Client: The target is a helix-turn-helix transcriptional regulator from unclassified Chloroflexota, possibly just one domain of it.

Target sequence: MVRTDDARLEQRVQHRGMDEVPVPSSRKREVLELVAAGYATKQIAARLGISTAAVDKHLRQLFRRYGVPNRAALVGAAYRRAHIA

Starting antibody Fv: VH: QVQLKESGPGLVAPSQSLSITCTVSGLSLTSFNVNWVRQPPGKGLEWLGMIWANGSTSYNSTLKSRLSISKDNSKSQIFLKMNSLQTIDDARYYCVREDQRREGESYWGQGTLVTVSA VL: QAVVTQESALTTSPGETVTLTCRSSTGASIKDYDVNWVQEKPDHLFTGLIGADNNRVPGVPARFSGSLIGDKAALTITGAQTEDEAIYFCALYYIDSWVFGGGTKLTVL

A model of the two together, with the target as the first chain:
């Protein structure tokens, strides 16, 4: 279940110390996972029942959180931190 | 405590280049994004650009052709270079870090005054 | 190409509640962009107040809060104090860049 995976990820992140980036909250996490699965912005918006502008806002916040400027770098950074599987 | 301090030349001749160094203490530069912002005398704030934690850069589109932002992670320094200065570039220049744990929470340096004069 | 608009000046009194606003002239709704608030005090002292999702920066007094009111972002000071006399800027994170408003001069008399 997604909850169990989130708890394990949070434990690993917290164990790593000062440079840790918090695992994203529920909505941002859903966006992150769909980006990692290769969905385009319109597909993510439709799947989550939100506007494309709202998806873009979540993406911009994720980019800033992970310190990266684009989707490809976001997915790589999230995998390196074990925030996604 | 994390602190940022800007160091620049003070005076720059017209048409010359500006170089400003932001020195960061207390955190690794791989852990956060840093923005450059300026304030001309008696005026508001203008965003110049940023360097992402991963080293990528983004620039204000109106200034992009004159700007270069870089960093040296080992020295904890971020650099701003601006070419072809004119008197309209008179300003106090700031480096501003963003906390990666909470987007948009900004921490400002003291700023360094730059005057373009002959 | 966003233009961010703020009141140029507001006056309040100690103990009063005052609200500063920030709007974008773009076609996009303000709720779809991050809005940050920054305070400038004399001698060019800048302090971040409010970050994304209206999060108060650690150490900022609880009387400062961010919100959305209609099509505007708002900074509310509940129980203004004389030390709150300052210039307040909002900044909009638009696409991949920040755009600052012109700033609001708050006078506390």
């Amino acid at each position: 279940m997604v909850r169990t995976d989130d708890a394990r990820l949070e434990q690993r992140v917290q164990h790593r110390g000062m440079d840790e980036v918090p695992v994203p909250s529920s909505r941002k996490r859903e966006v992150l996972e769909l980006v990692a699965a290769g969905y385009a912005t319109k597909q993510i918006a439709a799947r989550l029942g939100i506007s494309t502008a709202a998806v873009d806002k979540h993406l911009r916040q994720l980019f800033r959180r992970y310190g990266v400027p684009n989707r490809a770098a976001l997915v790589g950074a999230a995998y390196r931190r074990a925030h996604i599987a | 405590q994390v602190q940022l301090k800007e160091s620049g030349p003070g005076l720059v001749a017209p048409s010359q280049s500006l170089s400003i160094t932001c020195t960061v203490s207390g955190l690794s530069l791989t852990s956060f994004n840093v923005n450059w912002v300026r304030q001309p005398p008696g005026k508001g704030l203008e965003w110049l650009g940023m360097i992402w934690a991963n080293g990528s850069t983004s620039y204000n589109s109106t200034l992009k052709s004159r700007l270069s932002i870089s960093k040296d992670n080992s020295k904890s320094q971020i650099f701003l270079k601006m070419n072809s200065l004119q008197t309209i570039d008179d300003a106090r220049y700031y480096c501003v870090r963003e906390d990666q744990r909470r987007e948009g929470e900004s921490y400002w340096g003291q700023g360094t005054l730059v005057t373009v004069s002959a | 190409q966003a233009v961010v608009t703020q009141e140029s000046a507001l006056t309040t009194s100690p103990g009063e509640t005052v609200t500063l606003t920030c709007r974008s002239s773009t076609g996009a709704s303000i709720k779809d962009y991050d809005v940050n608030w920054v305070q400038e005090k004399p001698d060019h002292l800048f302090t971040g107040l409010i970050g994304a999702d209206n999060n108060r920066v650690p150490g900022v007094p609880a009387r400062f809060s961010g919100s959305l009111i209609g099509d505007k972002a708002a900074l509310t000071i509940t129980g203004a104090q004389t030390e709150d006399e300052a210039i307040y800027f909002c900044a909009l994170y638009y696409i991949d860049s920040w755009v600052f408003g012109g700033g609001t001069k708050l006078t506390v008399l």

Consultant: Every structure and binding verdict here is a prediction from a modeled interface, not a measurement.

Client: Numbering sequentially along the heavy (H:) and light (L:) chains, with target residues unprefixed, does H:Asn54→Tyr improve binding, or is it a liability?

Consultant: It's a large predicted liability. In CDR-H2, H:Asn54 rests against Val68 and makes a backbone hydrogen bond with Gly67. The mutant has no reliable pose, perhaps because a ring crowds this close approach to the target's loop.

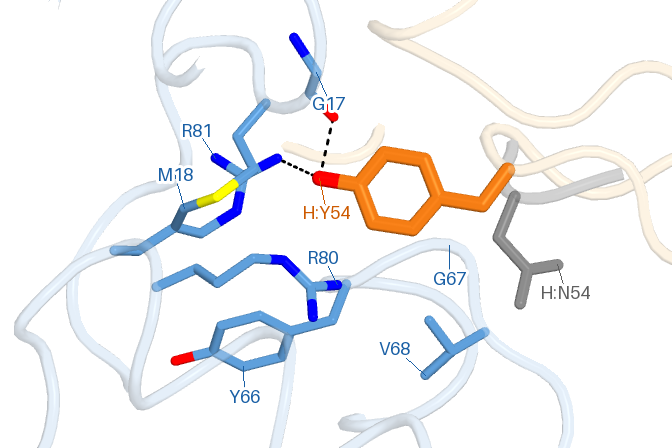
H:Asn54→Tyr near Gly67 and Val68, with the old side chain gray, the new one orange and target residues blue. Here and below, any dashes link polar atoms that lie close in one sampled model; the discussion ignores those that don't recur across predictions.

Client: Does H:Ser28→Glu with H:Glu103→Arg reduce binding?

Consultant: Yes, predicted binding falls sharply. H:Ser28 has no stable contact, but H:Glu103 in CDR-H3 lies against Gln61 and Arg64 and salt-bridges Arg65. The mutant's placement is uncertain. Charge reversal beside arginines is the likelier cause, though neither mutation is isolated.

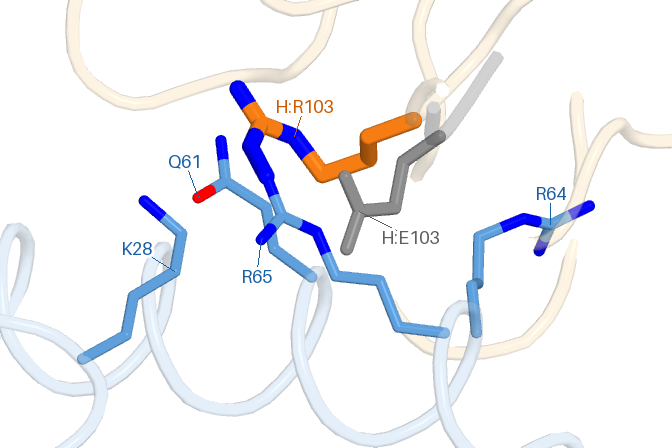
H:Glu103→Arg with Lys28, Gln61, Arg64 and Arg65.

Client: How does binding shift, if at all, with H:Glu98→Gln?

Consultant: It shifts downward in the prediction. H:Glu98 salt-bridges Arg64, and the mutant finds no dependable pose. Glutamine is similar in size but uncharged, so the charge seems to matter.

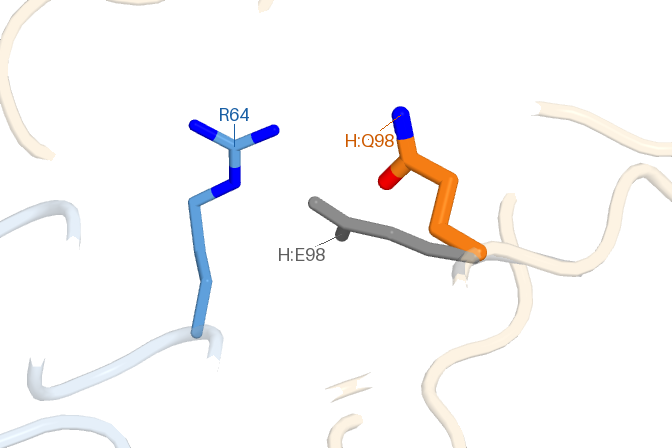
H:Glu98→Gln beside Arg64, overlaid on the earlier pose.

Client: Is H:Ser31→Tyr with L:Tyr33→Glu a gain, a loss or neutral?

Consultant: A large predicted loss. H:Ser31 has no lasting contact, and L:Tyr33 only grazes Lys57 and Arg60. Those contacts don't explain why the mutant lacks a credible pose.

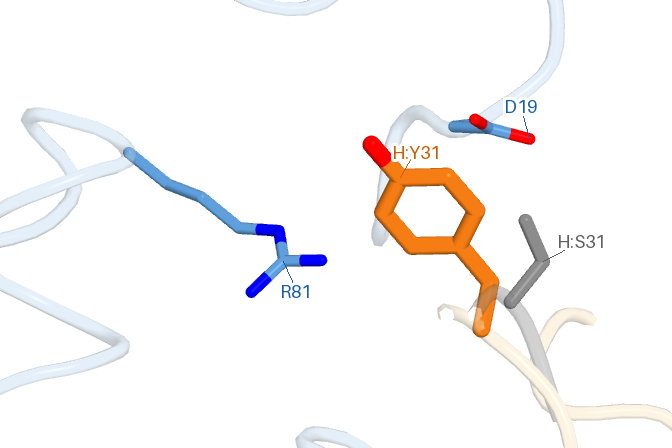
H:Ser31→Tyr near Asp19 and Arg81, overlaid on the earlier pose.

Client: With H:Trp52→Val and L:Asp53→Glu, does the binder hold on as well as before?

Consultant: No, it's predicted to hold far less well, with no settled pose. H:Trp52 spans Phe63, Arg64, Gly67, Val68 and Pro69, a surface valine probably cannot cover. L:Asp53 salt-bridges Lys28 and hydrogen-bonds to Gln61, so lengthening it could also hurt.

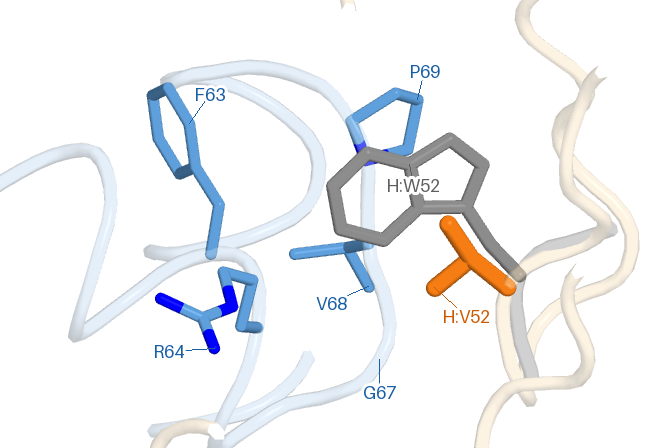
H:Trp52→Val with Phe63, Arg64 and Pro69, overlaid on the earlier pose.

Client: Do H:Gly104→Pro and L:Ile95→Ala help or hurt?

Consultant: Neither; they're predicted neutral. Proline leans on Arg64 where glycine skimmed it, and alanine, like isoleucine, just brushes Arg60. The pose moves: L:Tyr94 meets Arg60, while H:Glu103 stops nestling against Arg64 and Arg65. The working design remains the starting one.

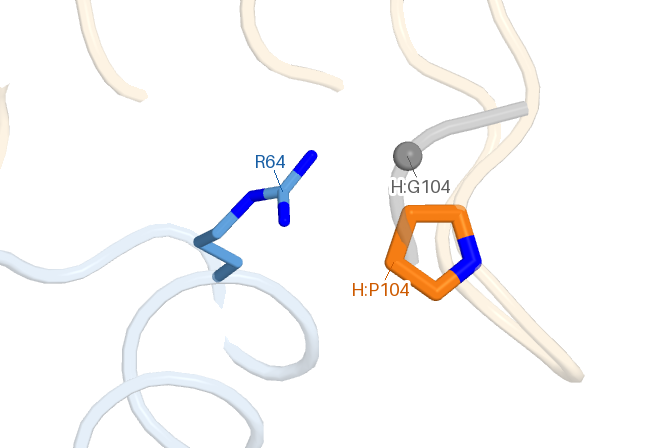
H:Gly104→Pro beside Arg64, with the old binder overlaid on the new pose.

Client: Does H:Trp52→Leu with H:Gln100→Leu reduce binding?

Consultant: Yes, greatly, by prediction, and no trustworthy pose emerges. The mutant gives up both the broad tryptophan ring and the glutamine that lies against Arg65 and hydrogen-bonds to its backbone. Either could be responsible.

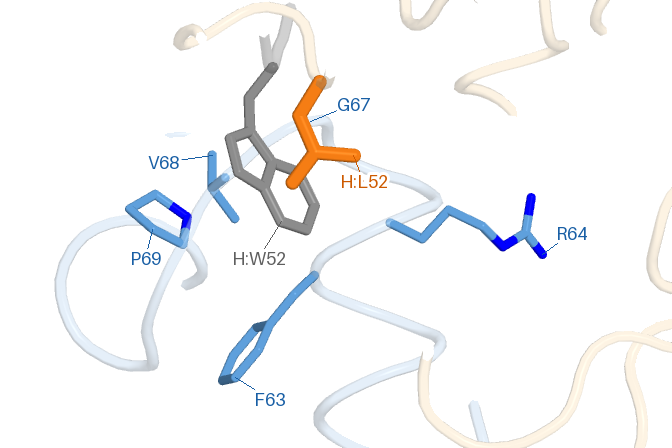
H:Trp52→Leu with Phe63, Arg64, Gly67, Val68 and Pro69.

Client: How does binding shift with H:Glu98→Asp?

Consultant: Predicted binding hardly shifts. The shorter acid only grazes Arg64, losing the salt bridge, while H:Arg101 leaves Pro22 and H:Glu103 eases off Arg64. Given the glutamine result, nearby negative charge may suffice. The working design keeps glutamate.

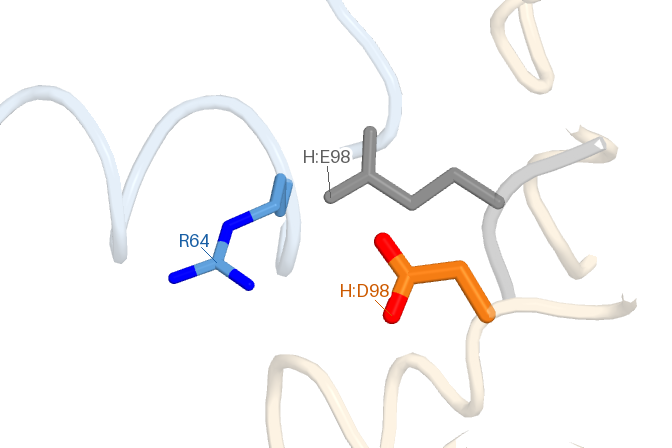
H:Glu98→Asp beside Arg64.

Client: Gain, loss or neutral for H:Ala53→Tyr with L:Tyr33→Trp?

Consultant: Loss, and a heavy one in the model. H:Ala53 sits against Gly67, hydrogen-bonded backbone to backbone, while L:Tyr33 skims Lys57 and Arg60. The mutant's pose is unresolved; either enlargement might crowd the interface.

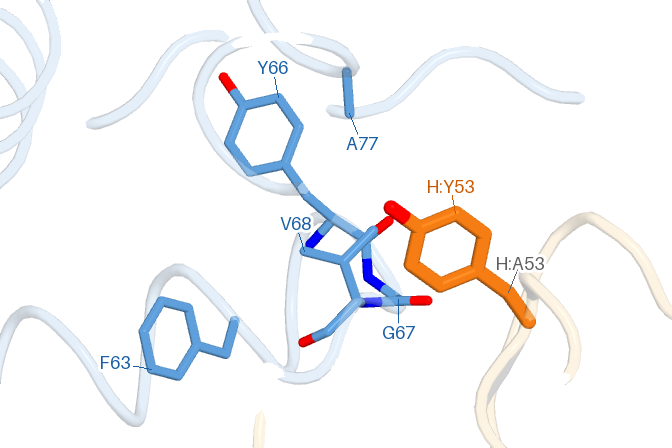
H:Ala53→Tyr near Phe63, Tyr66 and Gly67, overlaid on the earlier pose.

Client: Does the mutant with H:Ser31→Asp and L:Tyr33→Phe hold on as well?

Consultant: Yes, about as well, the model suggests, though the pose moves. Phenylalanine keeps the faint contact with Lys57 and Arg60, so the hydroxyl looks dispensable. Aspartate brings like charge near Asp19, where serine had no stable contact. Neither is kept.

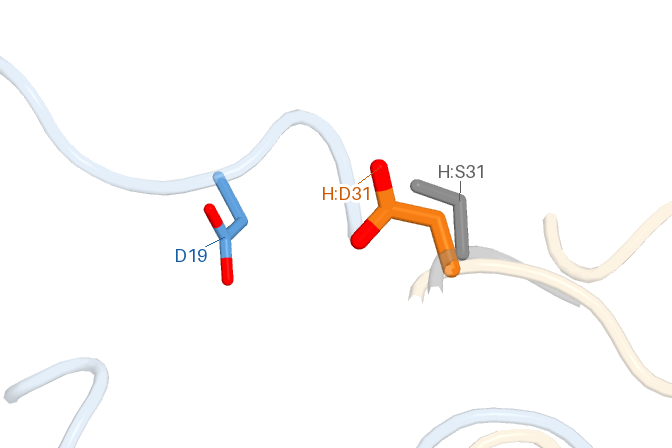
H:Ser31→Asp near Asp19.

Client: Is L:Asp34→Lys with L:Asp53→Tyr an improvement or a liability?

Consultant: A severe predicted liability. Both aspartates hydrogen-bond to Gln61; L:Asp34 also salt-bridges Arg64, and L:Asp53 Lys28. The mutant has no convincing pose, plausibly because a basic surface loses its acidic partners and faces a lysine instead.

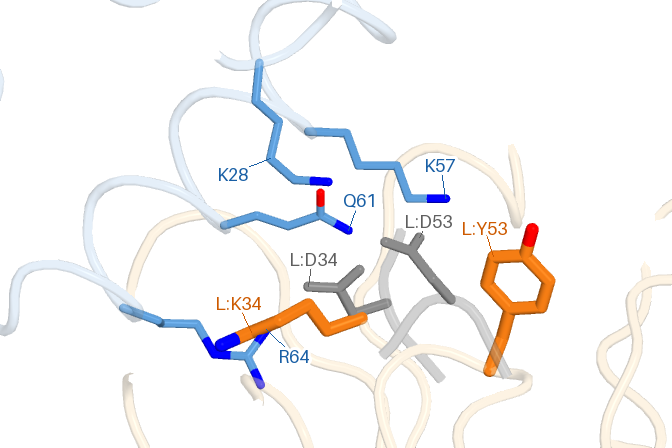
L:Asp34→Lys and L:Asp53→Tyr with Lys28, Lys57, Gln61 and Arg64, overlaid on the earlier pose.

Client: Does H:Ser31→Gly with H:Arg101→Met reduce binding?

Consultant: No, it increases predicted binding. Glycine lightly touches Met18, which serine didn't. Methionine keeps arginine's contact with Pro22 and adds a backbone hydrogen bond to Arg65. Shedding positive charge may suit this basic target, but the credit can't be divided. Both enter the working design.

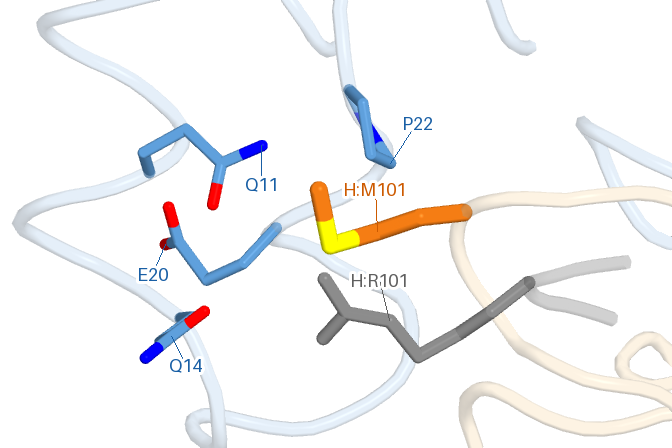
H:Arg101→Met with Gln11, Gln14, Glu20 and Pro22.

Client: How does binding shift with H:Asn33→Asp and L:Trp98→Asn?

Consultant: Steeply downward, as modeled, with no reliable pose. H:Asn33 hydrogen-bonds to Arg64's backbone, and L:Trp98 lies against the same arginine. Aspartate cannot donate that bond as an amide can, and asparagine offers less surface than tryptophan; either may matter.

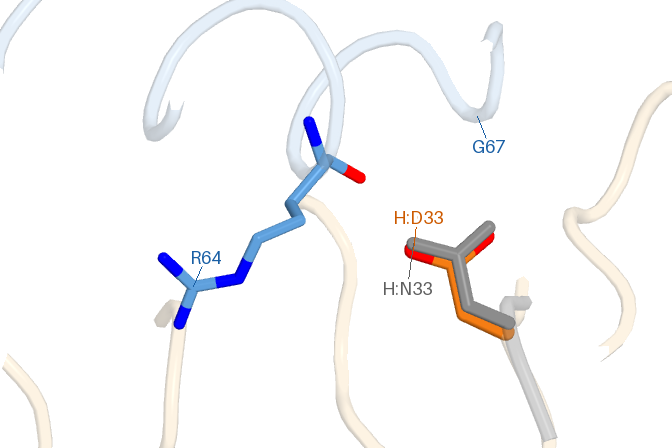
H:Asn33→Asp near Arg64 and Gly67, overlaid on the earlier pose.

Client: How would you label H:Asn33→Phe with L:Ile95→Leu?

Consultant: A large predicted loss, with the placement uncertain. Phenylalanine's side chain cannot hydrogen-bond to Arg64's backbone. L:Ile95 merely brushes Arg60 and tolerated alanine in another pairing, so suspicion falls on losing H:Asn33.

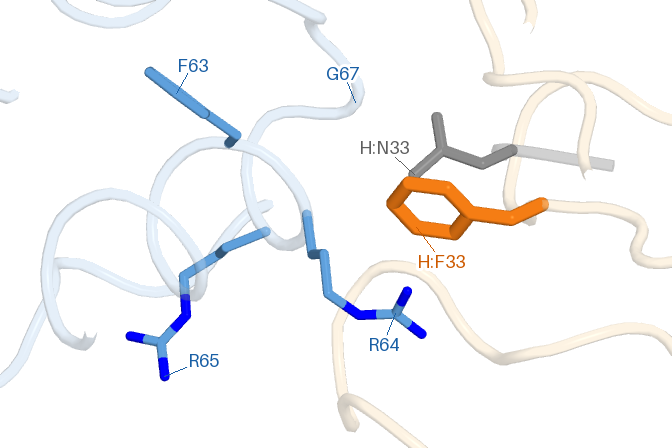
H:Asn33→Phe with Phe63, Arg64, Arg65 and Gly67.

Client: With H:Arg102→Lys and H:Ser106→Phe, does it hold on as well?

Consultant: Yes, and even better, the prediction says. Neither CDR-H3 position steadily touches the target before or after, and H:Met101 loses its hydrogen bond to Arg65, so contacts don't explain this. Both join the working design.

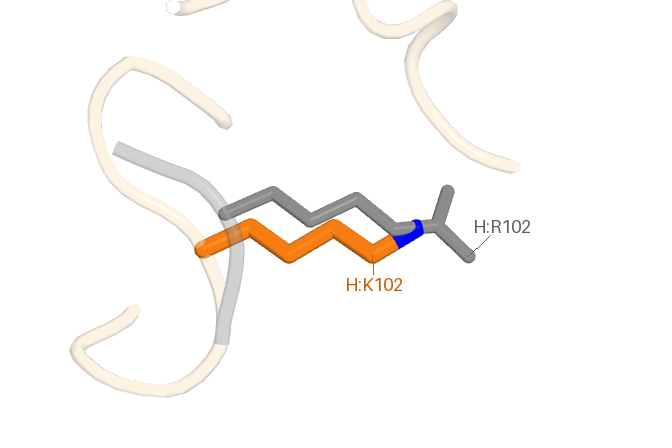
H:Arg102→Lys, with no target residue close enough to draw.

Client: Does H:Gln100→Leu on its own improve binding, or is it a liability?

Consultant: It improves predicted binding, and the working design takes it. Glutamine touches Val21 and Arg65, hydrogen-bonding to the latter's backbone; leucine instead lies along Arg65, Tyr66 and Gly67. H:Met101 settles against Arg65 and Tyr66 and bonds backbone to backbone with Arg65, although H:Glu103 leaves Gln61. Snugger nonpolar packing probably outweighs the losses. This also implicates H:Trp52→Leu in the earlier double mutant, though the background differs.

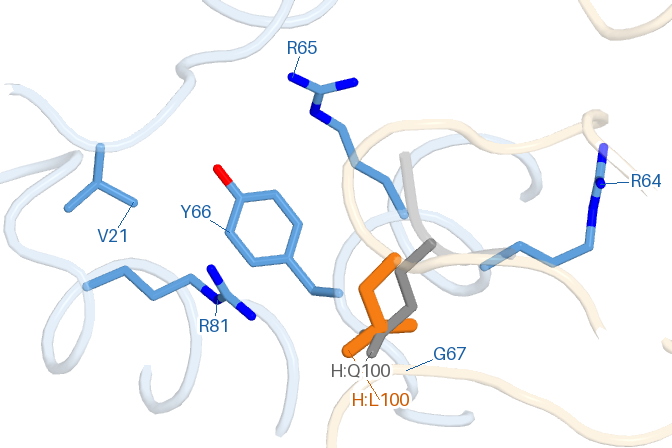
H:Gln100→Leu with Val21, Arg65, Tyr66 and Gly67.

Client: Does H:Glu98→Asp with L:Asp53→Ser reduce binding?

Consultant: Yes, predicted binding drops greatly. H:Asp98 keeps the Arg64 salt bridge, but serine loses the bonds to Lys28 and Gln61. The pose moves, and H:Met101 gives up its new hold on Arg65 and Tyr66. H:Glu98→Asp alone was neutral in the starting design, making L:Asp53→Ser the likelier cause.

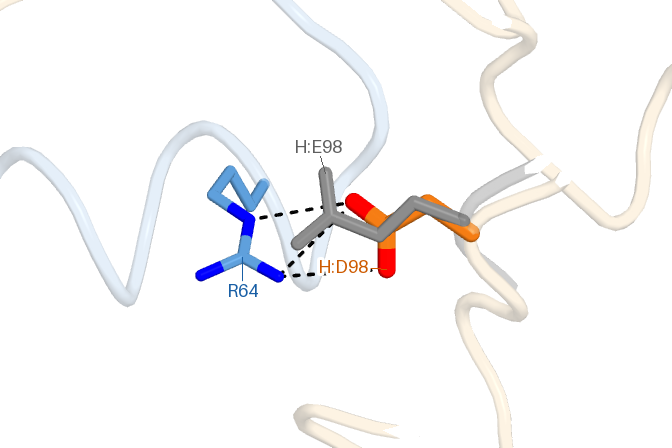
H:Glu98→Asp next to Arg64.

Client: Which design comes out best?

Consultant: The one carrying H:Ser31→Gly, H:Gln100→Leu, H:Arg101→Met, H:Arg102→Lys and H:Ser106→Phe. It's predicted to bind far better than the start, with a confidently modeled interface.

Its sequence: VH: QVQLKESGPGLVAPSQSLSITCTVSGLSLTGFNVNWVRQPPGKGLEWLGMIWANGSTSYNSTLKSRLSISKDNSKSQIFLKMNSLQTIDDARYYCVREDLMKEGEFYWGQGTLVTVSA VL: QAVVTQESALTTSPGETVTLTCRSSTGASIKDYDVNWVQEKPDHLFTGLIGADNNRVPGVPARFSGSLIGDKAALTITGAQTEDEAIYFCALYYIDSWVFGGGTKLTVL

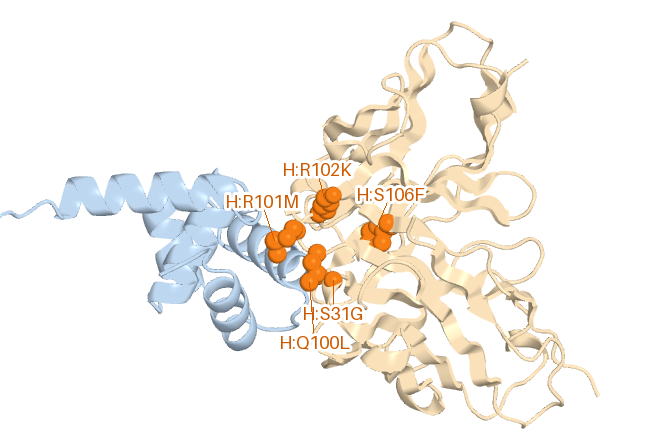
The final complex, with the target pale blue, the binder pale orange and side chains that differ from the start as orange spheres.

Client: What does this target want from a binder?

Consultant: The predictions favor acids facing its basic helices: H:Glu98 and L:Asp34 at Arg64, H:Glu103 at Arg65 and Lys28, and L:Asp53 at Lys28 and Gln61. Around Arg64 they favor the aromatic H:Trp52, L:Tyr93 and L:Trp98, plus H:Asn33's amide for its backbone. Compact H:Ala53 and H:Asn54 suit the Gly67 loop, and nonpolar H:Leu100 and H:Met101 suit Arg65 and Tyr66.

They disfavor removing or reversing those charges, shrinking the tryptophans, replacing H:Asn33 and putting rings beside Gly67. Much of that rests on paired mutations, so the individual assignments remain inferences.